Q: The target is HexR, a phosphogluconate repressor of the RpiR family.
Target sequence: MNMLEKIQSRLEHLSKSERKVAEVILATPAQAIHSSIAALALEAGVSEPTVNRFCRSLETRGFPDFKLHLAQSLAHGTLYVNRQRR
Starting nanobody sequence: QVQLVESGGGLVQAGGSLRLSCAASGSDLPILADGWYRQAPGKQRELVAAITLSGKTYYADSVKGRFTLSRDNAKNTVYLQMNSLKPEDTAVYYCNVFAGGYYWGQGTQVTVSS

Predicted structure:
Amino acid sequence: MNMLEKIQSRLEHLSKSERKVAEVILATPAQAIHSSIAALALEAGVSEPTVNRFCRSLETRGFPDFKLHLAQSLAHGTLYVNRQRR
Amino acid sequence: QVQLVESGGGLVQAGGSLRLSCAASGSDLPILADGWYRQAPGKQRELVAAITLSGKTYYADSVKGRFTLSRDNAKNTVYLQMNSLKPEDTAVYYCNVFAGGYYWGQGTQVTVSS
């Protein structure tokens, strides 16, 4: 399960504050992979510990590890799924 | 599988306006994010505007104050109102939604003549 699918499947199990992190990431994913933890926390309106808890809830070792997984998921083709329709 | 129907592109003079629409259908999962990207010839696709599930909006600096993104949840449709158009806005515009993954429209051409 790639990181994007994991975020969707776990959404109902995240805390309210962790959901704010998820929403920002899904709306602006390219910005998210280039953000510092402080910038993302500010954008989402949460604390940096909340961003770290979000990352651990998605079974990653922290924000840098989460960003690597997110970047890999974006590169592997969910950006082009609709091009495969007839 | 999510299907996206884009409309509203075309040729317009500088200073004019266009309204793009993107209607989504066929998703078994909730749509968690919607947005518009654009790609000009020889350039990378760039984010123009995005809206979160809770309704927070983001705009590229180059379009702030001129473009407005809105969403009609009853119709699963997002709109991009593009005012004060400039030749630099000329691009193919792609709508984008997240529902378990990112889905893209086929693109609609916007051409702004001087």
Everything discussed here, structures and outcomes alike, is computed by a structure prediction model, and no experiment has checked it. The first design changes two neighbours in CDR3, counting residues sequentially along the chain. If we make A99R and G100N together, do we lose affinity?

A: Yes, predicted affinity falls sharply, so the start remains the baseline. In the baseline, A99 only grazes the target's Q8, while G100 hydrogen-bonds to Q8 through its own backbone. With R99 and N100, the model finds no placement it trusts. Two larger, polar side chains may not fit where alanine and glycine sat close to the target, but the pair doesn't show which one matters more.

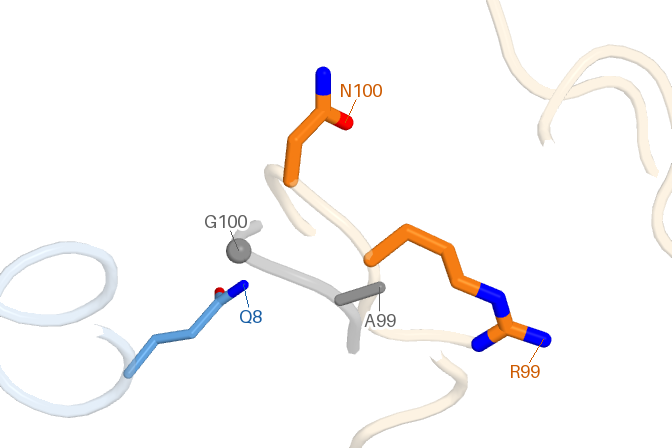
Close-up of A99R and G100N near the target's Q8, with the old side chains in gray, the new ones in orange and the target's residues in blue. The close-ups each come from a single predicted structure, whose polar contacts are dashed; the discussion ignores those that don't recur across predictions.

Q: Further along CDR3 are two tyrosines. Say what Y102W plus Y103W does to the interaction with the target.

A: It loosens the interaction badly, by prediction, and the baseline stays put. Y102 is a busy residue: it lies against the target's L4, P29, L74 and L79, and its side chain hydrogen-bonds to the backbone of L26. Y103 has only a slight contact with N82. The double tryptophan version has no dependable pose. Tryptophan is bulkier and lacks tyrosine's hydroxyl, which probably suits position 102 poorly, though Y103W could share the blame.

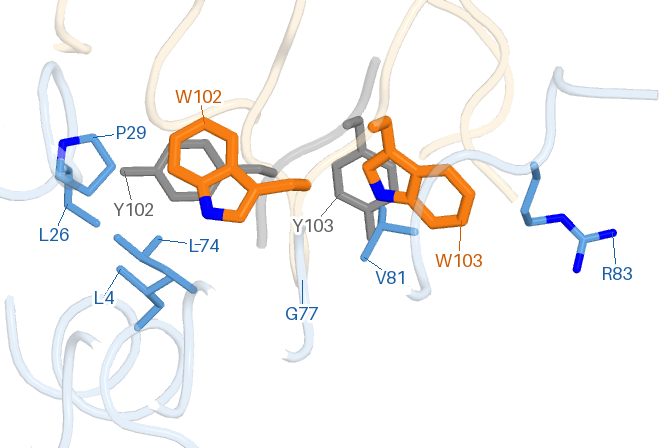
Close-up of Y102W and Y103W, with the target's L4, L26, P29, L74, G77, V81 and R83.

Q: Now CDR2. Suppose T52V were present. Would this binder become a poorer binder of the target?

A: No, a better one, according to the model, and V52 is carried forward into a new baseline. T52 rests against the target's E23; V52 keeps that contact and adds A27. Elsewhere, the backbone of P30 gains a hydrogen bond to Q8, while A33 loses A27 and L53 loses most of its touch on E23. Swapping a hydroxyl for a methyl group likely suits the small, nonpolar A27.

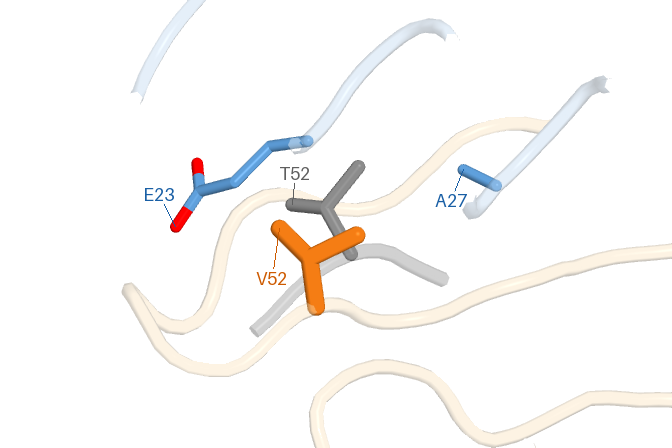
Close-up of T52V beside the target's E23 and A27.

Q: In CDR1, one leucine could become an aromatic residue. If we make L32F, do we lose affinity?

A: Yes, the predicted affinity drops a long way, and L32 stays in the baseline. That leucine nestles among the target's Q8, L11 and L26. With F32 the model can't settle on a pose, so there are no new contacts to compare. Both side chains are hydrophobic, so the likelier problem is size and shape: a flat ring may not fill the space that leucine fills.

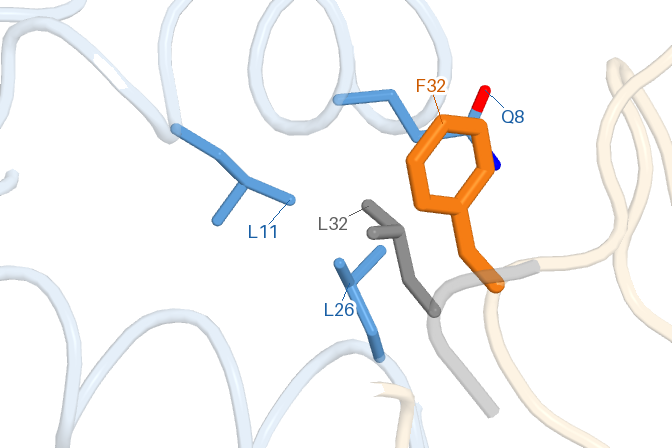
Close-up of L32F with the target's Q8, L11 and L26.

Q: The next design joins CDR1 and CDR3. Say what A33V and F98S do together to the interaction with the target.

A: They loosen it greatly in the prediction, and neither is kept. A33 touches the target's L26, and F98 covers L4, Q8 and L26. In the variant, neither position has a reliable pose. Serine is small and polar, so F98S probably gives up much of the nonpolar contact that phenylalanine supplied. Still, the two substitutions came together, and this design alone can't divide the loss between them.

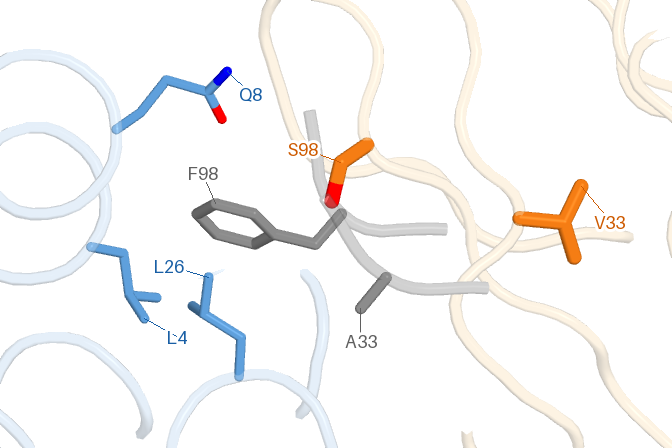
Close-up of A33V and F98S laid onto the earlier design's pose, with the target's L4, Q8 and L26.

Q: Suppose L29W, in CDR1, and F98I, in CDR3, were present. Would this binder become a poorer binder of the target?

A: Yes, a much poorer one by prediction, so the baseline holds. L29 sits on the target's Q8; W29 moves to E5, with a hydrogen bond as well as packing. F98 gives up Q8 and L26 as I98 turns to L4 and P29. The whole pose shifts. V52 reaches L26 and G100 finds N2, but S54 loses its backbone hydrogen bond to E23 and K56 its side-chain bond to E43's backbone. Isoleucine has no aromatic ring, and may not hold F98's place, though W29 may be just as responsible.

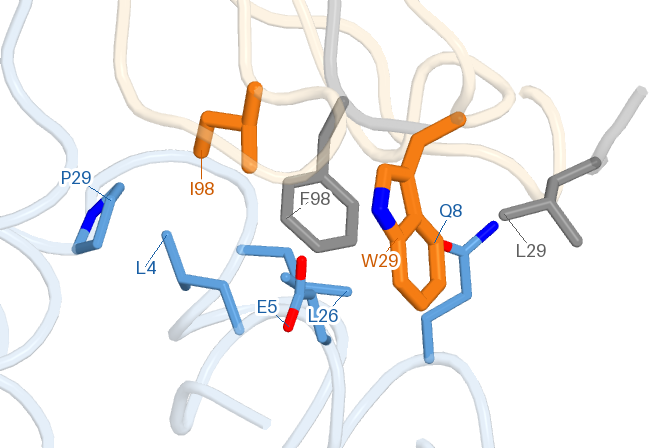
Close-up of L29W and F98I, with the target's L4, E5, Q8, L26 and P29.

Q: Two CDR1 leucines could both become tyrosines. If we make L29Y and L32Y, do we lose affinity?

A: Yes, predicted affinity falls by a large margin, and both leucines remain. L29 meets the target's Q8, and L32 meets Q8, L11 and L26. The double variant gives no pose worth trusting. Tyrosine is larger than leucine and brings a polar hydroxyl, a doubtful match for L11 and L26. L32F alone already had a similar effect, so the change at 32 might be enough; what Y29 does by itself is unknown.

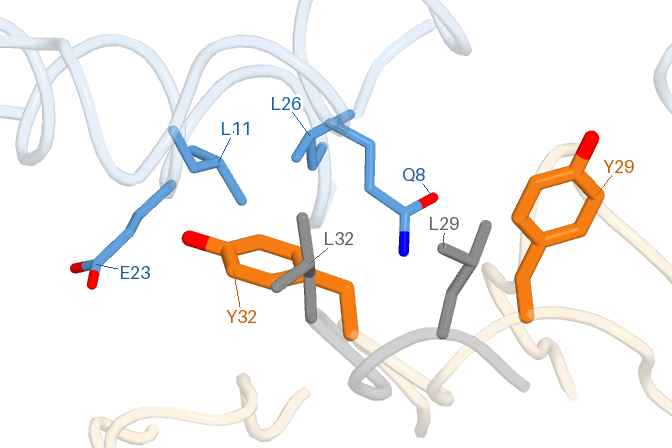
Close-up of L29Y and L32Y, with the target's Q8, L11, E23 and L26.

Q: Back in CDR3, say what F98W with Y103F does to the interaction with the target.

A: It loosens the interaction severely, the model suggests, and the baseline is unchanged. F98 lies over the target's L4, Q8 and L26, while Y103 has no lasting contact at this stage. The variant's pose can't be relied on. Tryptophan keeps the aromatic character but is larger, so the space around F98 may be too tight for it. Because Y103F came along, that remains a suspicion.

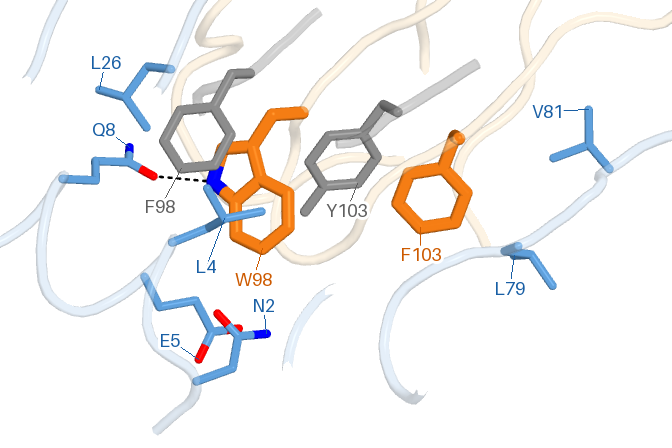
Close-up of F98W and Y103F, with the target's N2, L4, E5, Q8, L26, L79 and V81.

Q: CDR2 again, with two arginines. Suppose L53R and K56R were present. Would this binder become a poorer binder of the target?

A: No, a better one in the prediction, and both arginines join the baseline. L53 had only a faint contact with the target's E23, whereas R53 forms a salt bridge with E12. K56 had a side-chain hydrogen bond to the backbone of E43; R56 gives that up for a light touch on A44. Opposite charges meeting at R53 and E12 offer the plainest explanation, but the gain belongs to the pair.

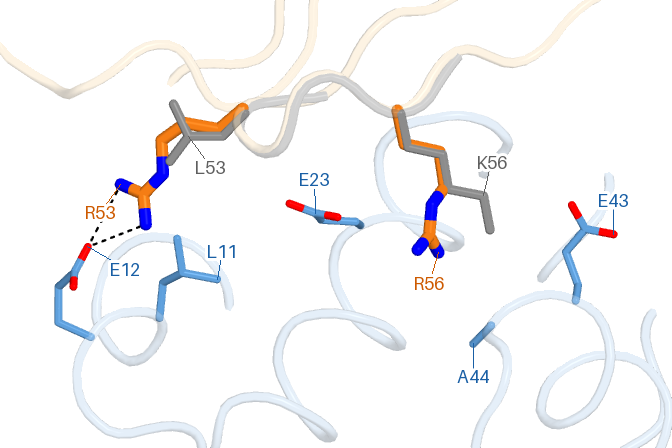
Close-up of L53R and K56R, with the target's L11, E12, E23, E43 and A44.

Q: Two more CDR3 substitutions: if we make F98M and G100F, do we lose affinity?

A: Yes, and heavily, as predicted; the baseline keeps F98 and G100. F98 contacts the target's L4, Q8 and L26, and G100's backbone hydrogen-bonds to Q8. Neither new residue has a dependable position. G100F puts a bulky ring where there was no side chain at all, which could crowd the contact with Q8. F98M also removes an aromatic ring, so the cause can't be pinned to one position.

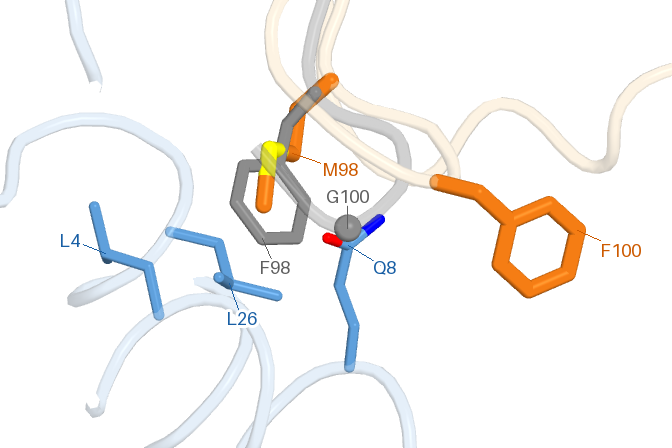
Close-up of F98M and G100F, with the target's L4, Q8 and L26.

Q: A closer relative of phenylalanine, on its own this time: say what F98Y does to the interaction with the target.

A: It loosens the interaction markedly in the model, so F98 stays. Y98 still covers the target's L4 and L26 but loses Q8. The damage spreads to CDR1: L29 and the backbone of P30 both let go of Q8, and A33 leaves L26. Y58 gains E43 and Y102 gains L79, without making up for it. The one added hydroxyl is probably unwelcome in this largely nonpolar spot.

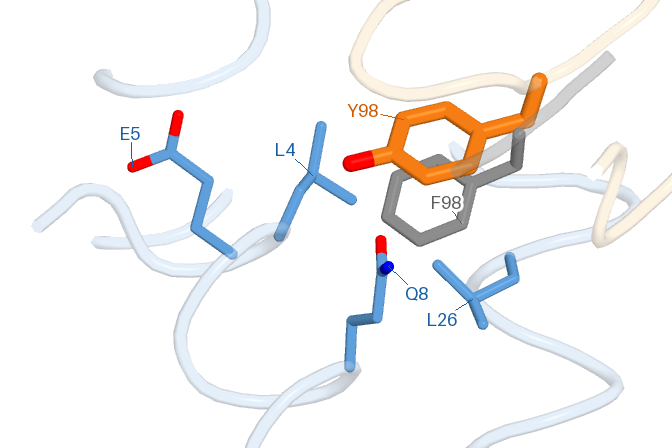
Close-up of F98Y, with the target's L4, E5, Q8 and L26.

Q: Suppose V52T were present, putting threonine back in CDR2 alongside the new arginines. Would this binder become a poorer binder of the target?

A: Yes, a far poorer one by prediction, and V52 is retained. V52 touches the target's E23 and A27; T52 keeps only E23. A33 picks up A27 and Y102 picks up L79, yet P30's backbone bond to Q8, R53's salt bridge with E12 and Y58's contact with A27 all disappear. This agrees with the earlier gain from T52V: a nonpolar side chain seems to suit A27 better than threonine's hydroxyl.

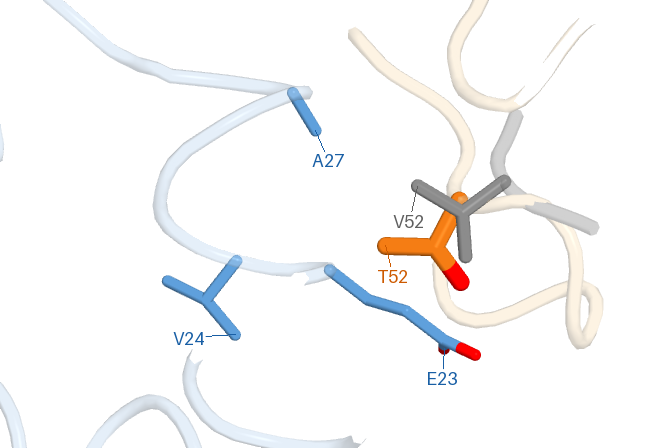
Close-up of V52T, with the target's E23, V24 and A27.

Q: If we make F98Y again, now with its CDR3 neighbour changed by A99S, do we lose affinity?

A: Yes, a large predicted loss, and the baseline stands. Here Y98 looks well connected: its side chain hydrogen-bonds to Q8 and to the backbone of L4, and it rests on Q8 and L26. S99 loses A99's slight touch on Q8. But L29 and P30 lose Q8 again, and R53 loses its salt bridge with E12. New hydrogen bonds evidently don't offset what goes missing. F98Y alone was also much worse, so A99S doesn't rescue it; its own effect is unclear.

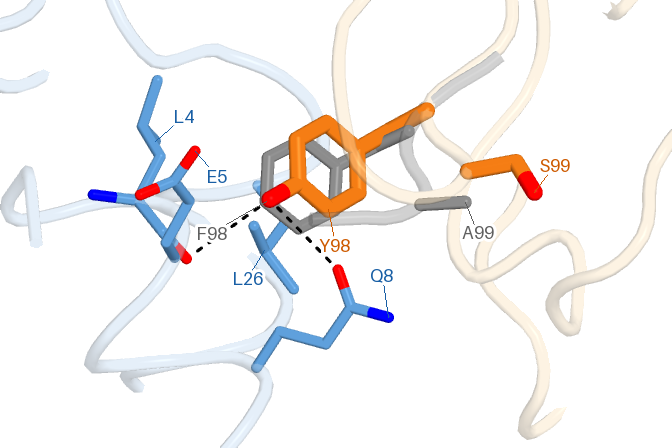
Close-up of F98Y and A99S, with the target's L4, E5, Q8 and L26.

Q: Say what R53D, a reversal of charge in CDR2, does to the interaction with the target.

A: It loosens the interaction, by a plain but not extreme margin in the prediction, and R53 remains. R53 forms a salt bridge with the target's E12, while D53 has no lasting contact. W104 gains Y80, which isn't enough to compensate. Aspartate and glutamate are both negative, so repulsion likely replaces attraction here.

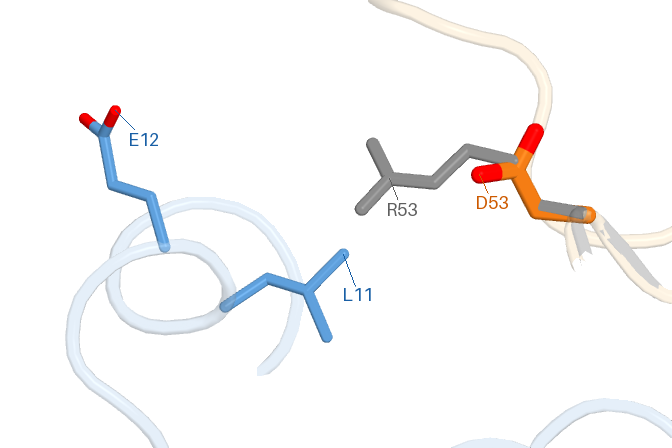
Close-up of R53D, with the target's L11 and E12.

Q: Suppose A50K, in CDR2, and Y103D, in CDR3, were present. Would this binder become a poorer binder of the target?

A: Yes, a much poorer one, the model predicts, and neither is adopted. A50 sits against the target's A27, and Y103 brushes Q84. The variant has no trustworthy pose. A long, charged lysine is a poor match for a snug contact between two alanines, so A50K is a reasonable suspect. Y103D can't be cleared, since the two weren't tried apart.

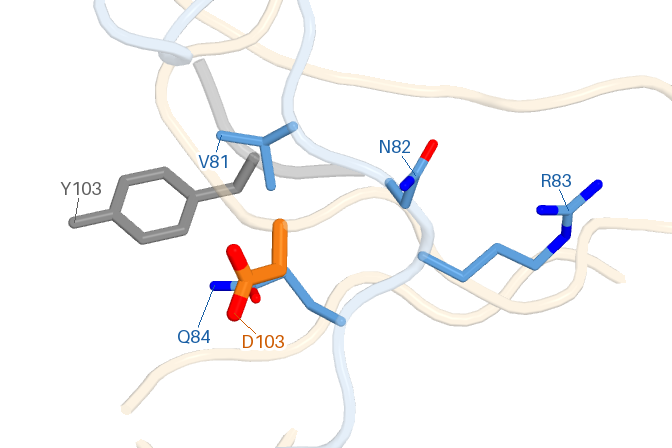
Close-up of Y103D laid onto the earlier design's pose, with the target's V81, N82, R83 and Q84.

Q: One of the new arginines could lose its charge. If we make R56M in CDR2, do we lose affinity?

A: Yes, predicted affinity falls, though less drastically than in many of the other designs, so R56 is kept. In the baseline R56 has just a light contact with the target's A44, and M56 has no steady contact. That small difference doesn't really explain the result. Losing the positive charge may matter, but the contacts don't show how.

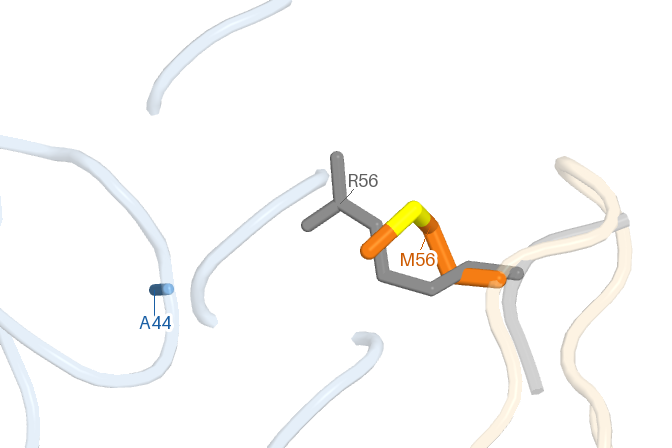
Close-up of R56M beside the target's A44.

Q: L32F comes round again, now that the baseline has V52, R53 and R56. Say what it does to the interaction with the target.

A: It loosens the interaction severely once more, by prediction, and L32 stays. The leucine still fits among the target's Q8, L11 and L26, and F32 again leaves the model without a clear pose. The improved CDR2 doesn't make room for the ring, which again points to size and shape as the probable trouble.

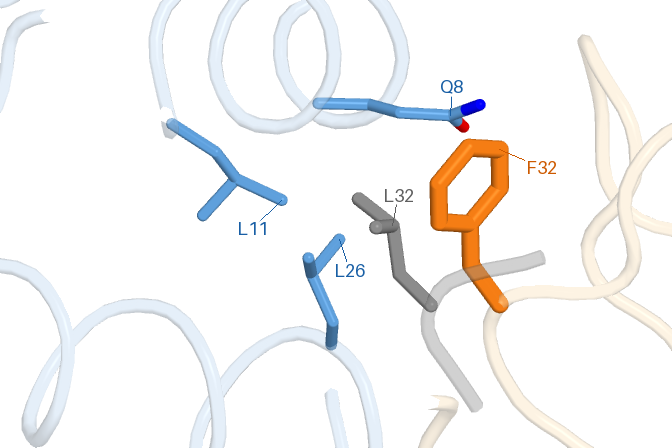
Close-up of L32F in the later baseline, with the target's Q8, L11 and L26.

Q: Suppose R56E and Y58H, both in CDR2, were present. Would this binder become a poorer binder of the target?

A: Yes, a far poorer one in the model, and the baseline is untouched. R56's light contact with the target's A44 vanishes with E56. Y58 leaves V24 and A27, and H58 instead hydrogen-bonds to E43 and rests on it. A33 shifts from L26 to A27, and L29 and P30 lose Q8. Trading Y58's nonpolar contacts for a polar one is probably costly, but R56E may contribute too.

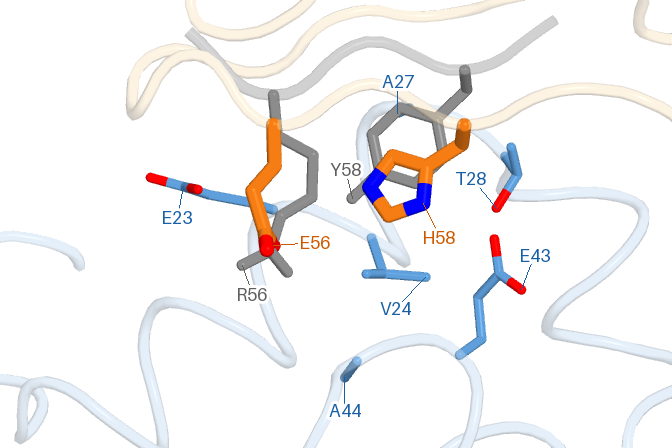
Close-up of R56E and Y58H, with the target's E23, V24, A27, T28, E43 and A44.

Q: The last design returns to CDR1. If we make A33V and D34R, do we lose affinity?

A: No, we gain it, by prediction, and both substitutions are carried forward. A33 touches the target's L26; V33 keeps that and adds A27, while V52 gives A27 up. Neither D34 nor R34 has a steady contact. Elsewhere, R45 comes to rest on Y80 and Y103 hydrogen-bonds to R83. Valine's extra nonpolar bulk probably helps beside L26 and A27, but R34's share is unknown.

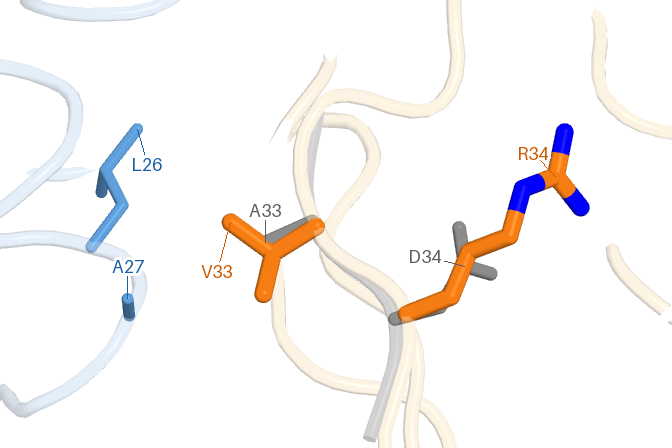
Close-up of A33V and D34R, with the target's L26 and A27.

Q: Which design is the overall best, and how does it differ from the start?

A: It is this last one, predicted to bind far better than the start. It carries five substitutions: A33V, D34R, T52V, L53R and K56R.
Final nanobody sequence: QVQLVESGGGLVQAGGSLRLSCAASGSDLPILVRGWYRQAPGKQRELVAAIVRSGRTYYADSVKGRFTLSRDNAKNTVYLQMNSLKPEDTAVYYCNVFAGGYYWGQGTQVTVSS

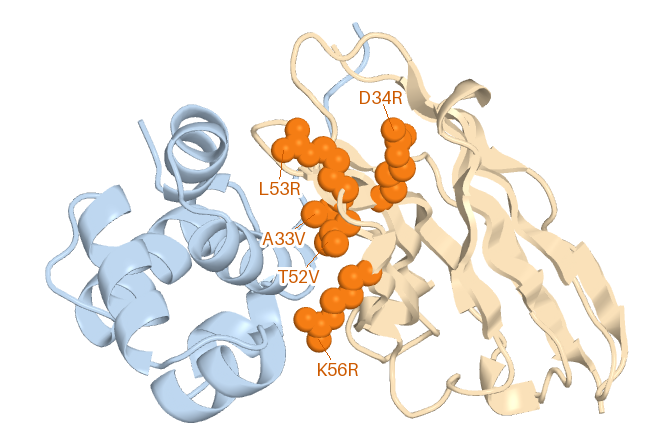
The whole final complex, with the target in pale blue, the binder in pale orange and the side chains that differ from the start as orange spheres.

Q: What, then, does this target want from a binder?

A: The predictions favor a nonpolar centre with polar and charged contacts around it. At the centre, F98 covers the target's L4, Q8 and L26. Serine, isoleucine, tryptophan, methionine and tyrosine all did much worse there, though only tyrosine was tested alone. L32, against Q8, L11 and L26, should stay leucine: phenylalanine failed twice by itself. Position 52 wants valine rather than threonine, a preference seen in both directions. Valine at 33 looks favorable beside L26 and A27, but its gain came with D34R, and its earlier failure came with F98S.

Around that centre, position 53 wants a positive charge to meet E12, and aspartate there is worse. Arginine at 56 is favored over methionine; in the final model it pairs with E43, whose charge is opposite. S54 holds E23 through both backbone and side chain, and was never varied.

Some positions are best left alone, with less certainty because they were changed only in pairs: L29, A50, Y58, G100, Y102 and Y103. Avoid bulk at G100, whose backbone bonds to Q8, and be wary of replacing Y102, whose side chain bonds to L26's backbone. Above all, don't judge a substitution by its own new contacts. Y98 gained hydrogen bonds in one design while contacts elsewhere came apart, and the predicted binding still fell.